Scientist: The target is the head-tail joining protein from Halomonas, or possibly one domain of it: MSFSDLSDRLDEAVMEHLADTQSGTYTPATGDPVTLPVIVERDVERTVGGYQGTVVERRTELSVLLADLPDAKRGETITVGSDTWVLETPLANDGRWITWKVKPERP

The starting binder is an antibody Fv: VH: EVQLQQSGAELVRPGASVKLSCKASGYTFTDYFMHWVKQTPVHGLEWIGAIDPYDGEVVYNQKFKGKATLTADISSTTAYMELRSLTSEDSAVYFCISYNILGPDDYWGQGTTLTVSS VL: DIVMTQSPSSLAVSAGEKVTLSCKSSQSFSGSSPLKSYLAWYQQKPGLSPTLLIYWISTRQSGVPDRFTGSGSGTDFTLTITSVQAEDLAVYYCKQGDLKWTFGGGTKLEIK

Modelled complex:
Amino acid sequence: MSFSDLSDRLDEAVMEHLADTQSGTYTPATGDPVTLPVIVERDVERTVGGYQGTVVERRTELSVLLADLPDAKRGETITVGSDTWVLETPLANDGRWITWKVKPERP
Amino acid sequence: EVQLQQSGAELVRPGASVKLSCKASGYTFTDYFMHWVKQTPVHGLEWIGAIDPYDGEVVYNQKFKGKATLTADISSTTAYMELRSLTSEDSAVYFCISYNILGPDDYWGQGTTLTVSS
Amino acid sequence: DIVMTQSPSSLAVSAGEKVTLSCKSSQSFSGSSPLKSYLAWYQQKPGLSPTLLIYWISTRQSGVPDRFTGSGSGTDFTLTITSVQAEDLAVYYCKQGDLKWTFGGGTKLEIK
């Protein structure tokens, strides 16, 4: 098998890892902080996915690997660089990445 | 064991409102989103919206904004859907679904039949 | 807004036959940041509530027989049943989304 590895890597793990991944620090309610790869997308415009009409929301989305944070809780924080983000709402889980809606710890 | 017990069948007149309930047990009510789905023979399954019992925030399918209002009562672990200004087109089976995005995992209620008849 | 189109709307097959059910989306899921969610398949037997059959395009829910296989990418997704049994009489729905849901119109499978 020549491994269409390049294609598989480009489609899923590699592209998300390499292009947008940063180092973050997760601070659990109990236990030690954990350093993990994080993807942060700031000022994302989202529409309601309804059949008609649109509502636009600007939000920050933060993605972590399911394997790293399978049981993260709302209200917990992840720090990326100088920004600390509060986990607000889980939005999606593709079996590898979990995407959270986040808000800044301090406005 | 997770269970969602929905309220019984409803027969209502056009123009009225109805409030359907979905009593949850067997899990932490605030951990999972509660979704509502309409089923008719013509359209199959249609997503109405979801409520996050943790903070009461709701996301609606735009088609059902103004028709449906979703609420949740944490103390009774019960989700509610109110349908207003009923017409015959609102006659359907309505399901509540407890959905864990982090699983993913879901549990469906047994359905409530709503008949709007003059 | 995403539209999910299933085909065929119904079919009847003999027990033991292979069937392939199609679900097509109006938009690709890859590259859509807020909708990093994948396709699921639901089975609804007569008189019962729907049950989750396949999630993340191809992952079987616990207890689902091996004869059910999900596949696809981009906008084109399929559910394949490799040896249909009498108990597979149901309507099959595809669904897109984790937080906001869109269902396909369903495919009714009958066993001759």

Colleague: Every structure and binding outcome here is predicted from models of the complex, and none is measured.

Scientist: The first step is H:L102Q, numbering sequentially along each chain, with H: for heavy, L: for light and no prefix for the target. What happens?

Colleague: It gives a predicted gain and becomes the working design. In CDR-H3, H:Leu102 rests against Pro90 and Ile98 while its backbone hydrogen-bonds to Asn93. Glutamine keeps that bond and the Ile98 contact, adds Trp100, and hydrogen-bonds to the backbone of Ala72. Neighboring H:Ile101 takes over Pro90. The site seems to suit a side chain that can lie along a hydrophobic surface and still offer a polar tip.

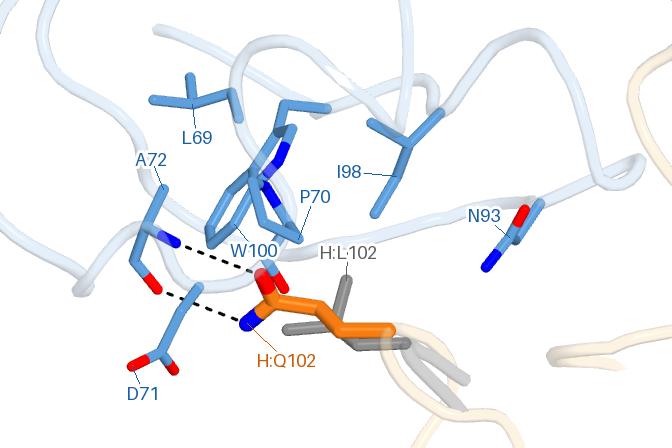
H:L102Q near Ala72, Asn93, Ile98 and Trp100, with the old side chain gray, the new one orange and target residues blue. Throughout, dashed lines are the polar contacts of just the one model drawn; the discussion ignores those that don't recur across predictions.

Scientist: What about H:Y54N/L:D98N?

Colleague: That is a large predicted loss. Position H:54 in CDR-H2 still touches Arg74, and L:98 in CDR-L3 still meets Ala92 and bonds to the Asn93 backbone, but the binder shifts on the target. Losing an aromatic ring beside arginine could matter, as could losing the aspartate's charge. The contacts don't settle it.

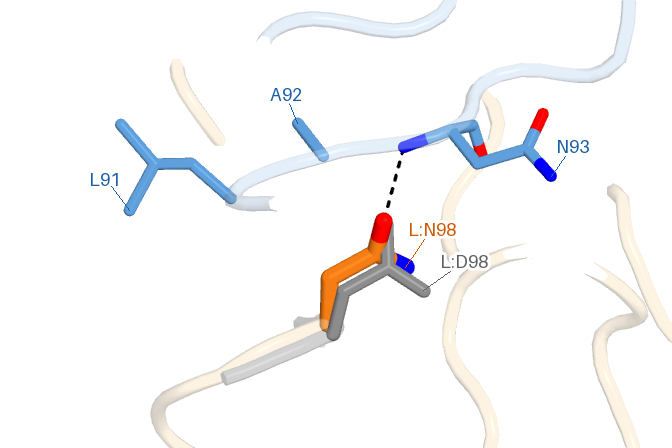
L:D98N beside Leu91, Ala92 and Asn93.

Scientist: How does L:Y38R/L:D98T fare?

Colleague: The pair brings a predicted loss. In CDR-L1, L:Tyr38 touches Asp94, and arginine extends that contact to Ala92 and Asn93, while L:Leu35 picks up Ala92 and Trp97. Threonine at L:98 keeps Ala92 but drops the hydrogen bond to the Asn93 backbone. That bond may be worth more than the added packing, though either substitution could be responsible.

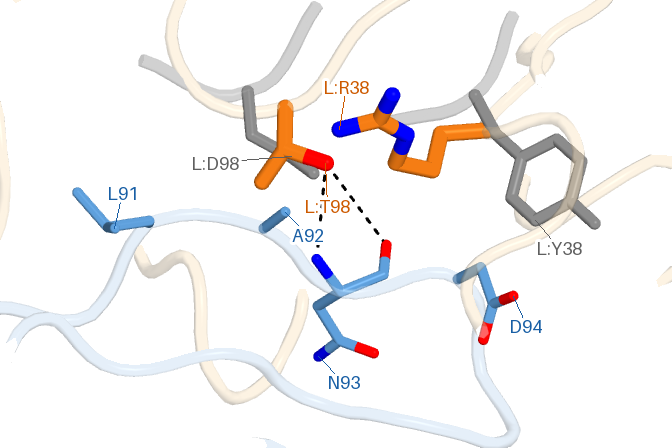
L:Y38R/L:D98T with Leu91, Ala92, Asn93 and Asp94.

Scientist: And H:Q102L/L:K100R?

Colleague: A predicted loss. In CDR-L3, L:Lys100 only grazes Thr47, Val48 and Gly49, whereas arginine settles against Val48. Leucine at H:102 regains Pro90 but cannot hydrogen-bond to Ala72. That missing bond is a plausible cause, since the first step favors glutamine, but the arginine's share is unknown.

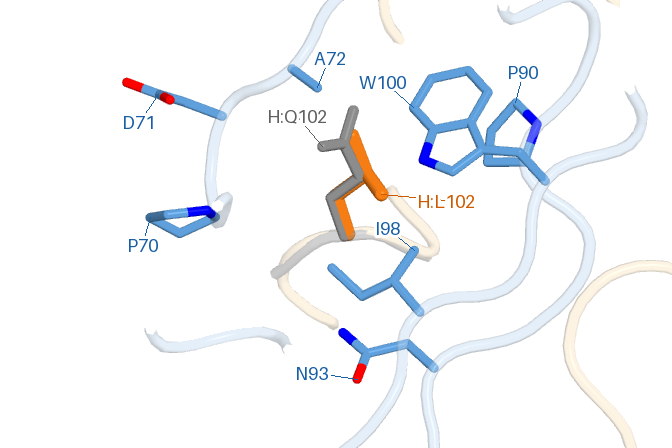
H:Q102L among Ala72, Pro90, Asn93, Ile98 and Trp100.

Scientist: What does L:L35H do?

Colleague: The prediction is essentially unchanged, so the working design stays. L:Leu35 has no lasting contact in that design, and histidine reaches Glu41 and hydrogen-bonds to it. An exposed polar bond may do little more than replace bonds to water.

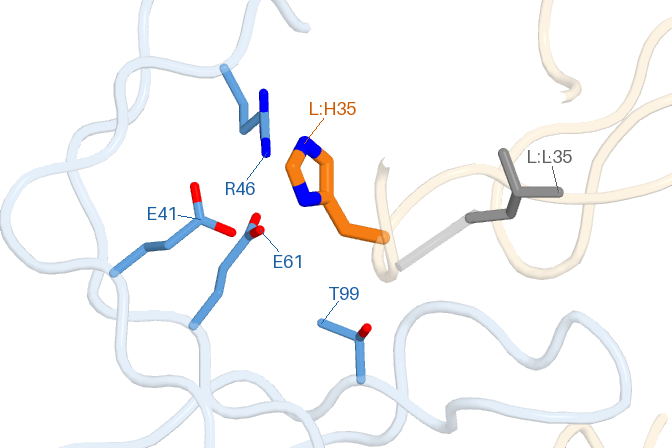
L:L35H near Glu41, Arg46, Glu61 and Thr99, with the old binder laid onto the new pose.

Scientist: Next is L:K36Y/L:S37Y, in the same loop.

Colleague: It comes out level in the predictions and is not kept. L:Lys36 brushes Ala92 and Asn93, and its replacement brushes Arg46 instead. L:Tyr37 lies against Asp94, where serine has no steady partner. The two large rings apparently fit without finding much to grip.

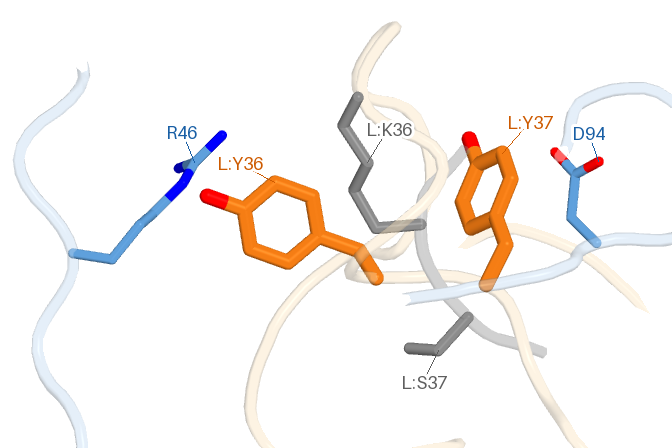
L:K36Y/L:S37Y near Arg46 and Asp94, with the old binder superimposed on the new pose.

Scientist: What follows from L:P34T?

Colleague: Neither a predicted gain nor a loss, and proline stays. L:Pro34 sits against Ile39 and Trp97, while threonine only skims Arg46 and Thr99. Giving up that hydrophobic packing might be expected to hurt, and the contacts don't explain why it doesn't.

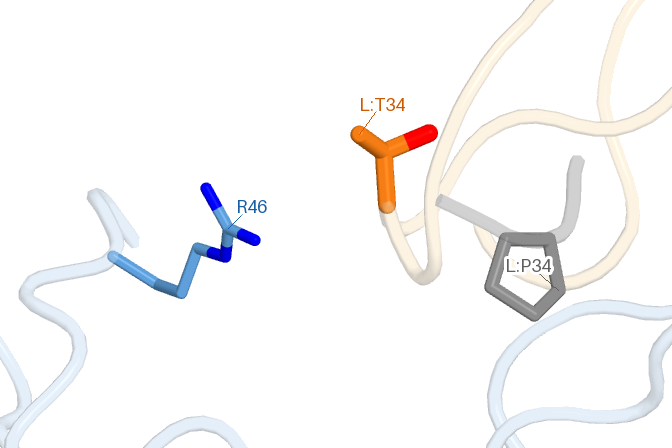
L:P34T near Arg46, with the old binder overlaid on the new pose.

Scientist: How about L:L35V?

Colleague: Valine yields a predicted gain and joins the working design. Where leucine has no steady contact, it nestles against Ala92, Asp94 and Trp97. L:Pro34 also gains Ser63, and the L:Lys36 backbone now hydrogen-bonds to Asp94. A short, branched side chain probably lets CDR-L1 seat more closely than either leucine or histidine does.

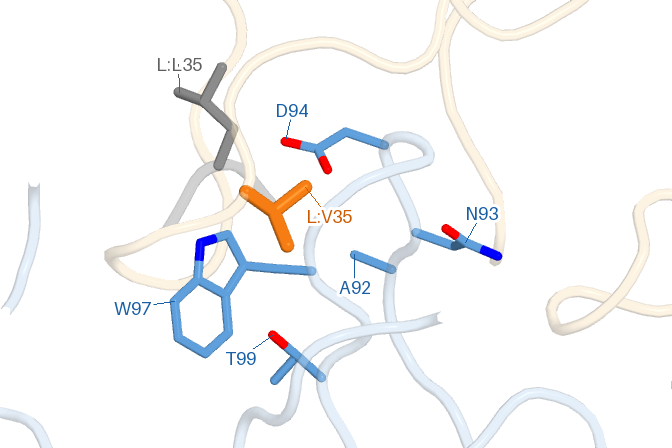
L:L35V with Ala92, Asn93, Asp94, Trp97 and Thr99.

Scientist: And L:S32G, further along CDR-L1?

Colleague: There is no appreciable predicted change, so serine remains. L:Ser32 touches Thr99, and glycine has no lasting contact, which suggests that this small patch contributes little.

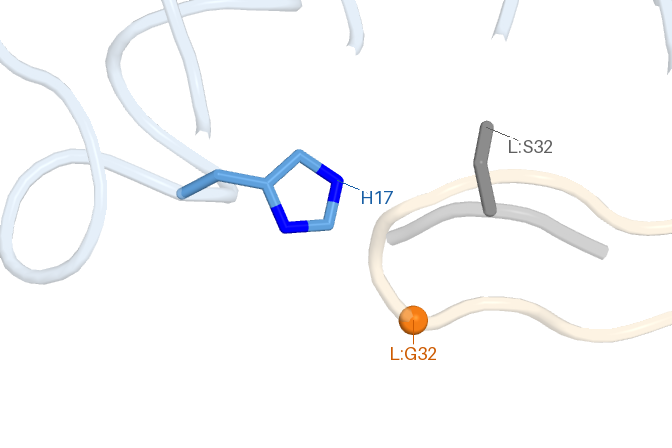
L:S32G and the target's His17, with the old binder laid onto the new pose.

Scientist: What happens with H:Q102S/L:W56N?

Colleague: The predicted loss is large. In the working design, L:Trp56 of CDR-L2 covers Leu66, Asn93, Asp94 and Gly95 and bonds to the Asn93 backbone, while H:Gln102 spans Ala72, Ile98 and Trp100. With both shortened, the model cannot place the binder reliably, so there are no new contacts to interpret. Removing two supports around Asn93 at once may be too much.

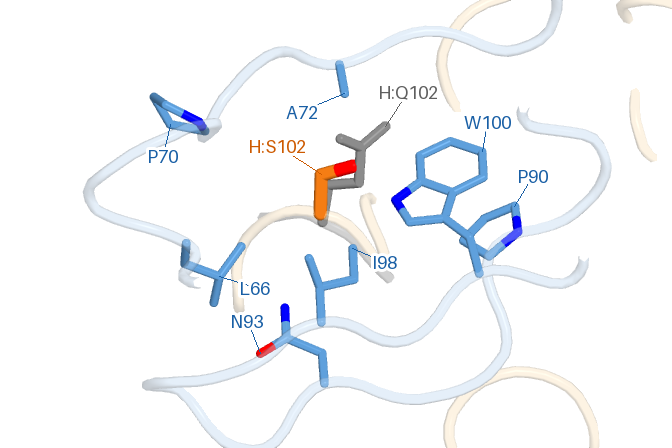
H:Q102S with Ala72, Pro90, Asn93, Ile98 and Trp100.

Scientist: What does H:Q102L do by itself?

Colleague: Alone, it produces a predicted loss. Leucine touches Pro90, Ile98 and Trp100 and retains the backbone bond to Asn93, but the bond to Ala72 disappears. With no second substitution involved, this supports the idea that glutamine's amide is worth more here than extra hydrophobic contact.

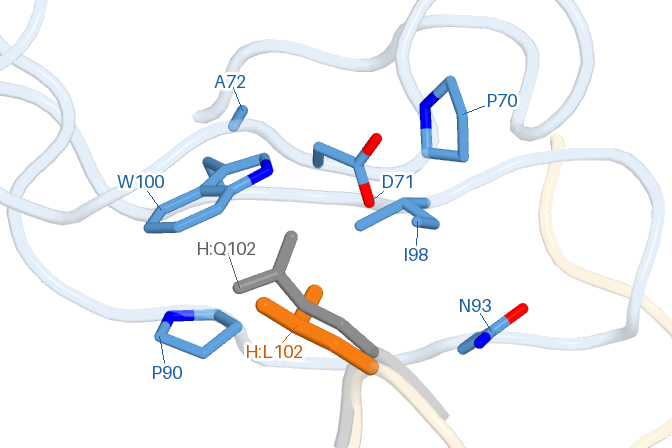
H:Q102L beside Asp71, Ala72, Pro90, Ile98 and Trp100.

Scientist: How does L:K36G/L:W56Y compare?

Colleague: It registers as a predicted loss. Glycine at L:36 preserves the backbone bond to Asp94. Tyrosine at L:56 still covers Asn93 through Gly95 and hydrogen-bonds to Asn93, but it gives up Leu66 and tryptophan's bond to the Asn93 backbone. The smaller ring is a likely cause, although glycine could also loosen CDR-L1.

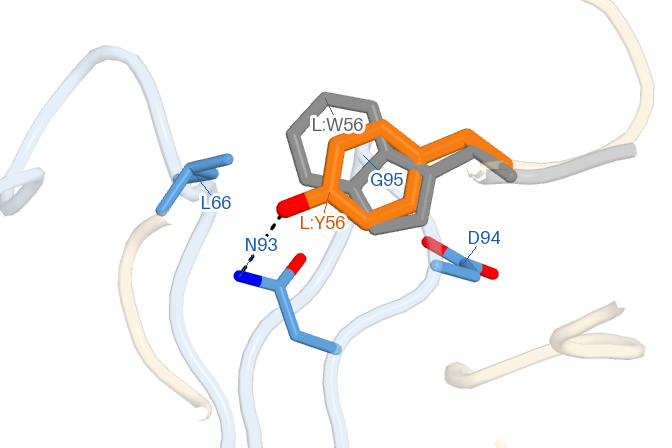
L:W56Y against Leu66, Asn93, Asp94 and Gly95.

Scientist: And H:Q102Y?

Colleague: Tyrosine causes a large predicted loss. It keeps Trp100 and the backbone bond to Asn93 and reaches Lys73, but loses both Ile98 and the Ala72 bond. The rigid ring seems unable to follow the path of the slimmer, more flexible glutamine.

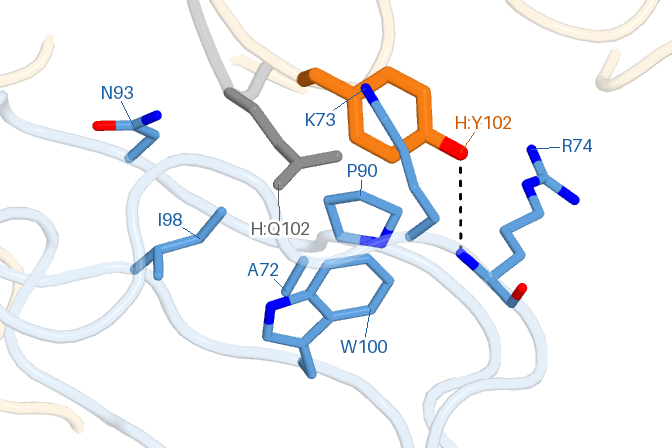
H:Q102Y near Ala72, Lys73, Asn93, Ile98 and Trp100.

Scientist: What about L:L99F, in CDR-L3?

Colleague: The result is a predicted loss. Leucine and phenylalanine both make only glancing contact with Leu91, so the extra bulk finds no new partner. The contacts offer no clear reason for the decline.

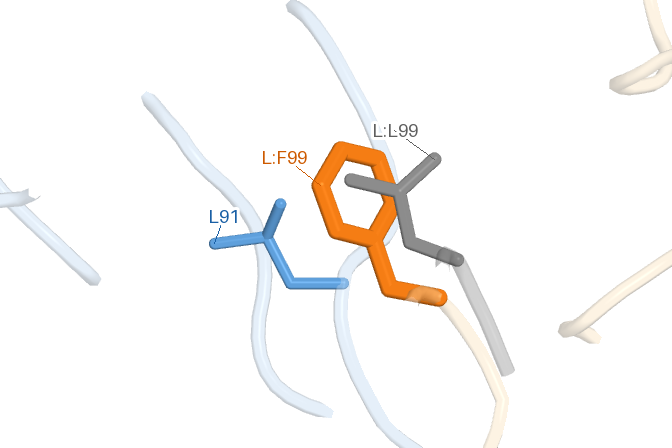
L:L99F next to Leu91.

Scientist: Where does H:G103K/L:K100Q lead?

Colleague: To a predicted gain, and both substitutions are carried forward. Position H:103 in CDR-H3 has no steady target contact before or after, and L:100 loses its faint touch on Thr47. The new contacts come from the heavy framework: H:Tyr60 forms a backbone-to-backbone hydrogen bond with Gly49 and lies against Gly50, and H:Gln62 meets Gly53. The effect looks indirect, perhaps letting this glycine-rich stretch approach the antibody, and neither substitution can be credited alone.

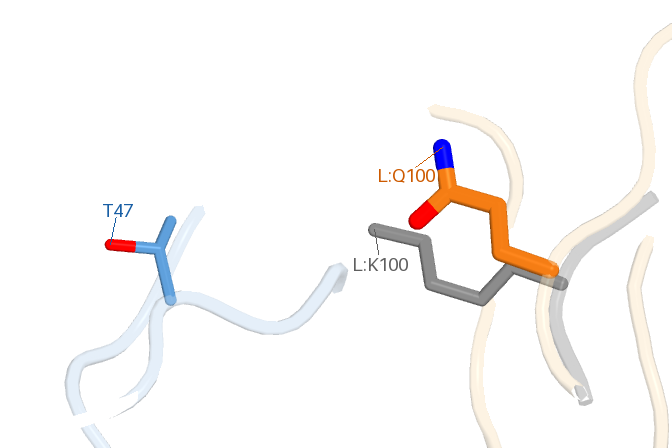
L:K100Q near Thr47.

Scientist: What is the effect of H:F33L/L:V35P?

Colleague: It amounts to a predicted loss. H:Phe33 in CDR-H1 rests on Thr89 and Pro90, where leucine makes no lasting contact. Proline at L:35 gives up valine's packing against Ala92 and Trp97 and merely grazes Asp94. The H:Tyr60 and H:Gln62 contacts vanish too, although H:Lys65 picks up Gly50. Both substitutions remove packing, so both may contribute.

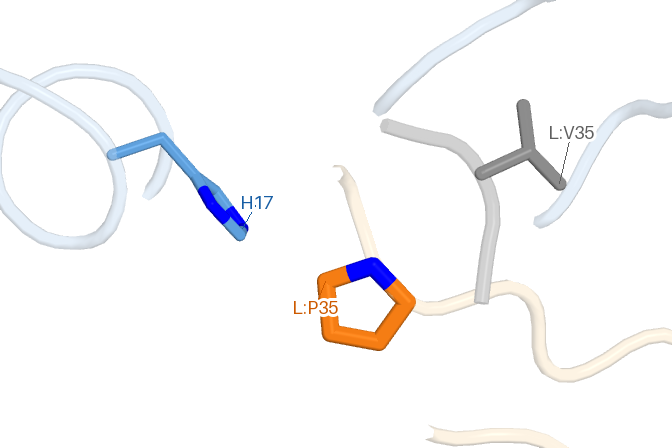
L:V35P and the target's His17, with the old binder superimposed on the new pose.

Scientist: And H:V58T/L:Y38T?

Colleague: Together they give a predicted gain and enter the working design. In CDR-H2, H:58 loses a marginal contact with Gly49, while L:38 just skims Asn93 as either tyrosine or threonine. Elsewhere, L:Phe29 now meets Ala92, and L:Gln100 hydrogen-bonds to the Gly49 backbone. Removing the tyrosine's bulk may let the light-chain loops settle, but its effect cannot be separated from that of H:V58T.

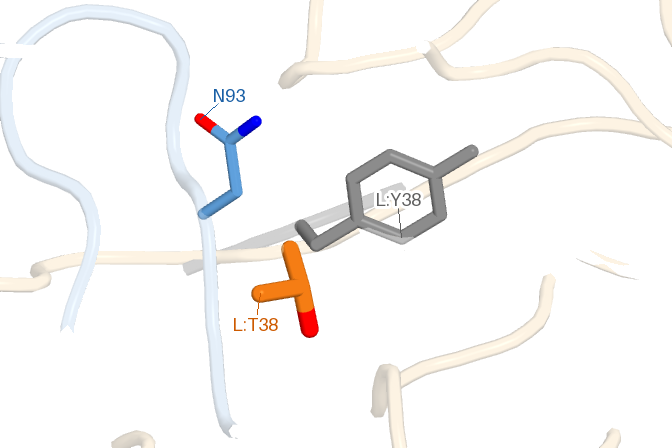
L:Y38T beside Asn93.

Scientist: Which design is best overall?

Colleague: The one carrying H:V58T/H:L102Q/H:G103K/L:L35V/L:Y38T/L:K100Q, which shows a large predicted gain over the start and a confidently modeled interface. Its sequence is: VH: EVQLQQSGAELVRPGASVKLSCKASGYTFTDYFMHWVKQTPVHGLEWIGAIDPYDGETVYNQKFKGKATLTADISSTTAYMELRSLTSEDSAVYFCISYNIQKPDDYWGQGTTLTVSS VL: DIVMTQSPSSLAVSAGEKVTLSCKSSQSFSGSSPVKSTLAWYQQKPGLSPTLLIYWISTRQSGVPDRFTGSGSGTDFTLTITSVQAEDLAVYYCKQGDLQWTFGGGTKLEIK

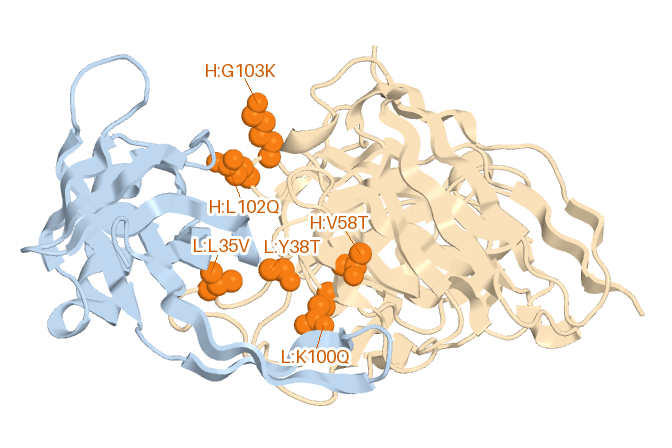
The whole final complex, with the target pale blue, the binder pale orange and side chains that differ from the start as orange spheres.

Scientist: So what does this target want from a binder?

Colleague: The predictions favor a close fit around Pro90 through Gly95, centered on Asn93. That residue hydrogen-bonds with the backbones of H:Ile101 and H:Gln102, and its own backbone bonds to L:Trp56 and L:Asp98. The clearest preference is glutamine at H:102, slim enough to lie along Ile98 and Trp100 and polar enough to bond to Ala72. At L:35, compact valine is favored against Ala92 and Trp97.

The best model also keeps tryptophan at L:56, aspartate at L:98, H:Phe33 on Thr89 and Pro90, and H:Tyr54 against Arg74, which forms a salt bridge with H:Asp52. The case for the tryptophan, L:Asp98 and the other two rings is less direct, because each is replaced only as part of a pair. A second patch, Thr47 through Thr54, offers mainly backbone hydrogen bonds to L:Gln100, H:Tyr60, H:Gln62 and H:Gly66, and seems to benefit from substitutions with little direct contact of their own.

The predictions argue against leucine and especially tyrosine at H:102, phenylalanine at L:99, and shrinking H:102 and L:56 together. Polar or bulky additions along CDR-L1 show no predicted benefit, even when they make a new contact.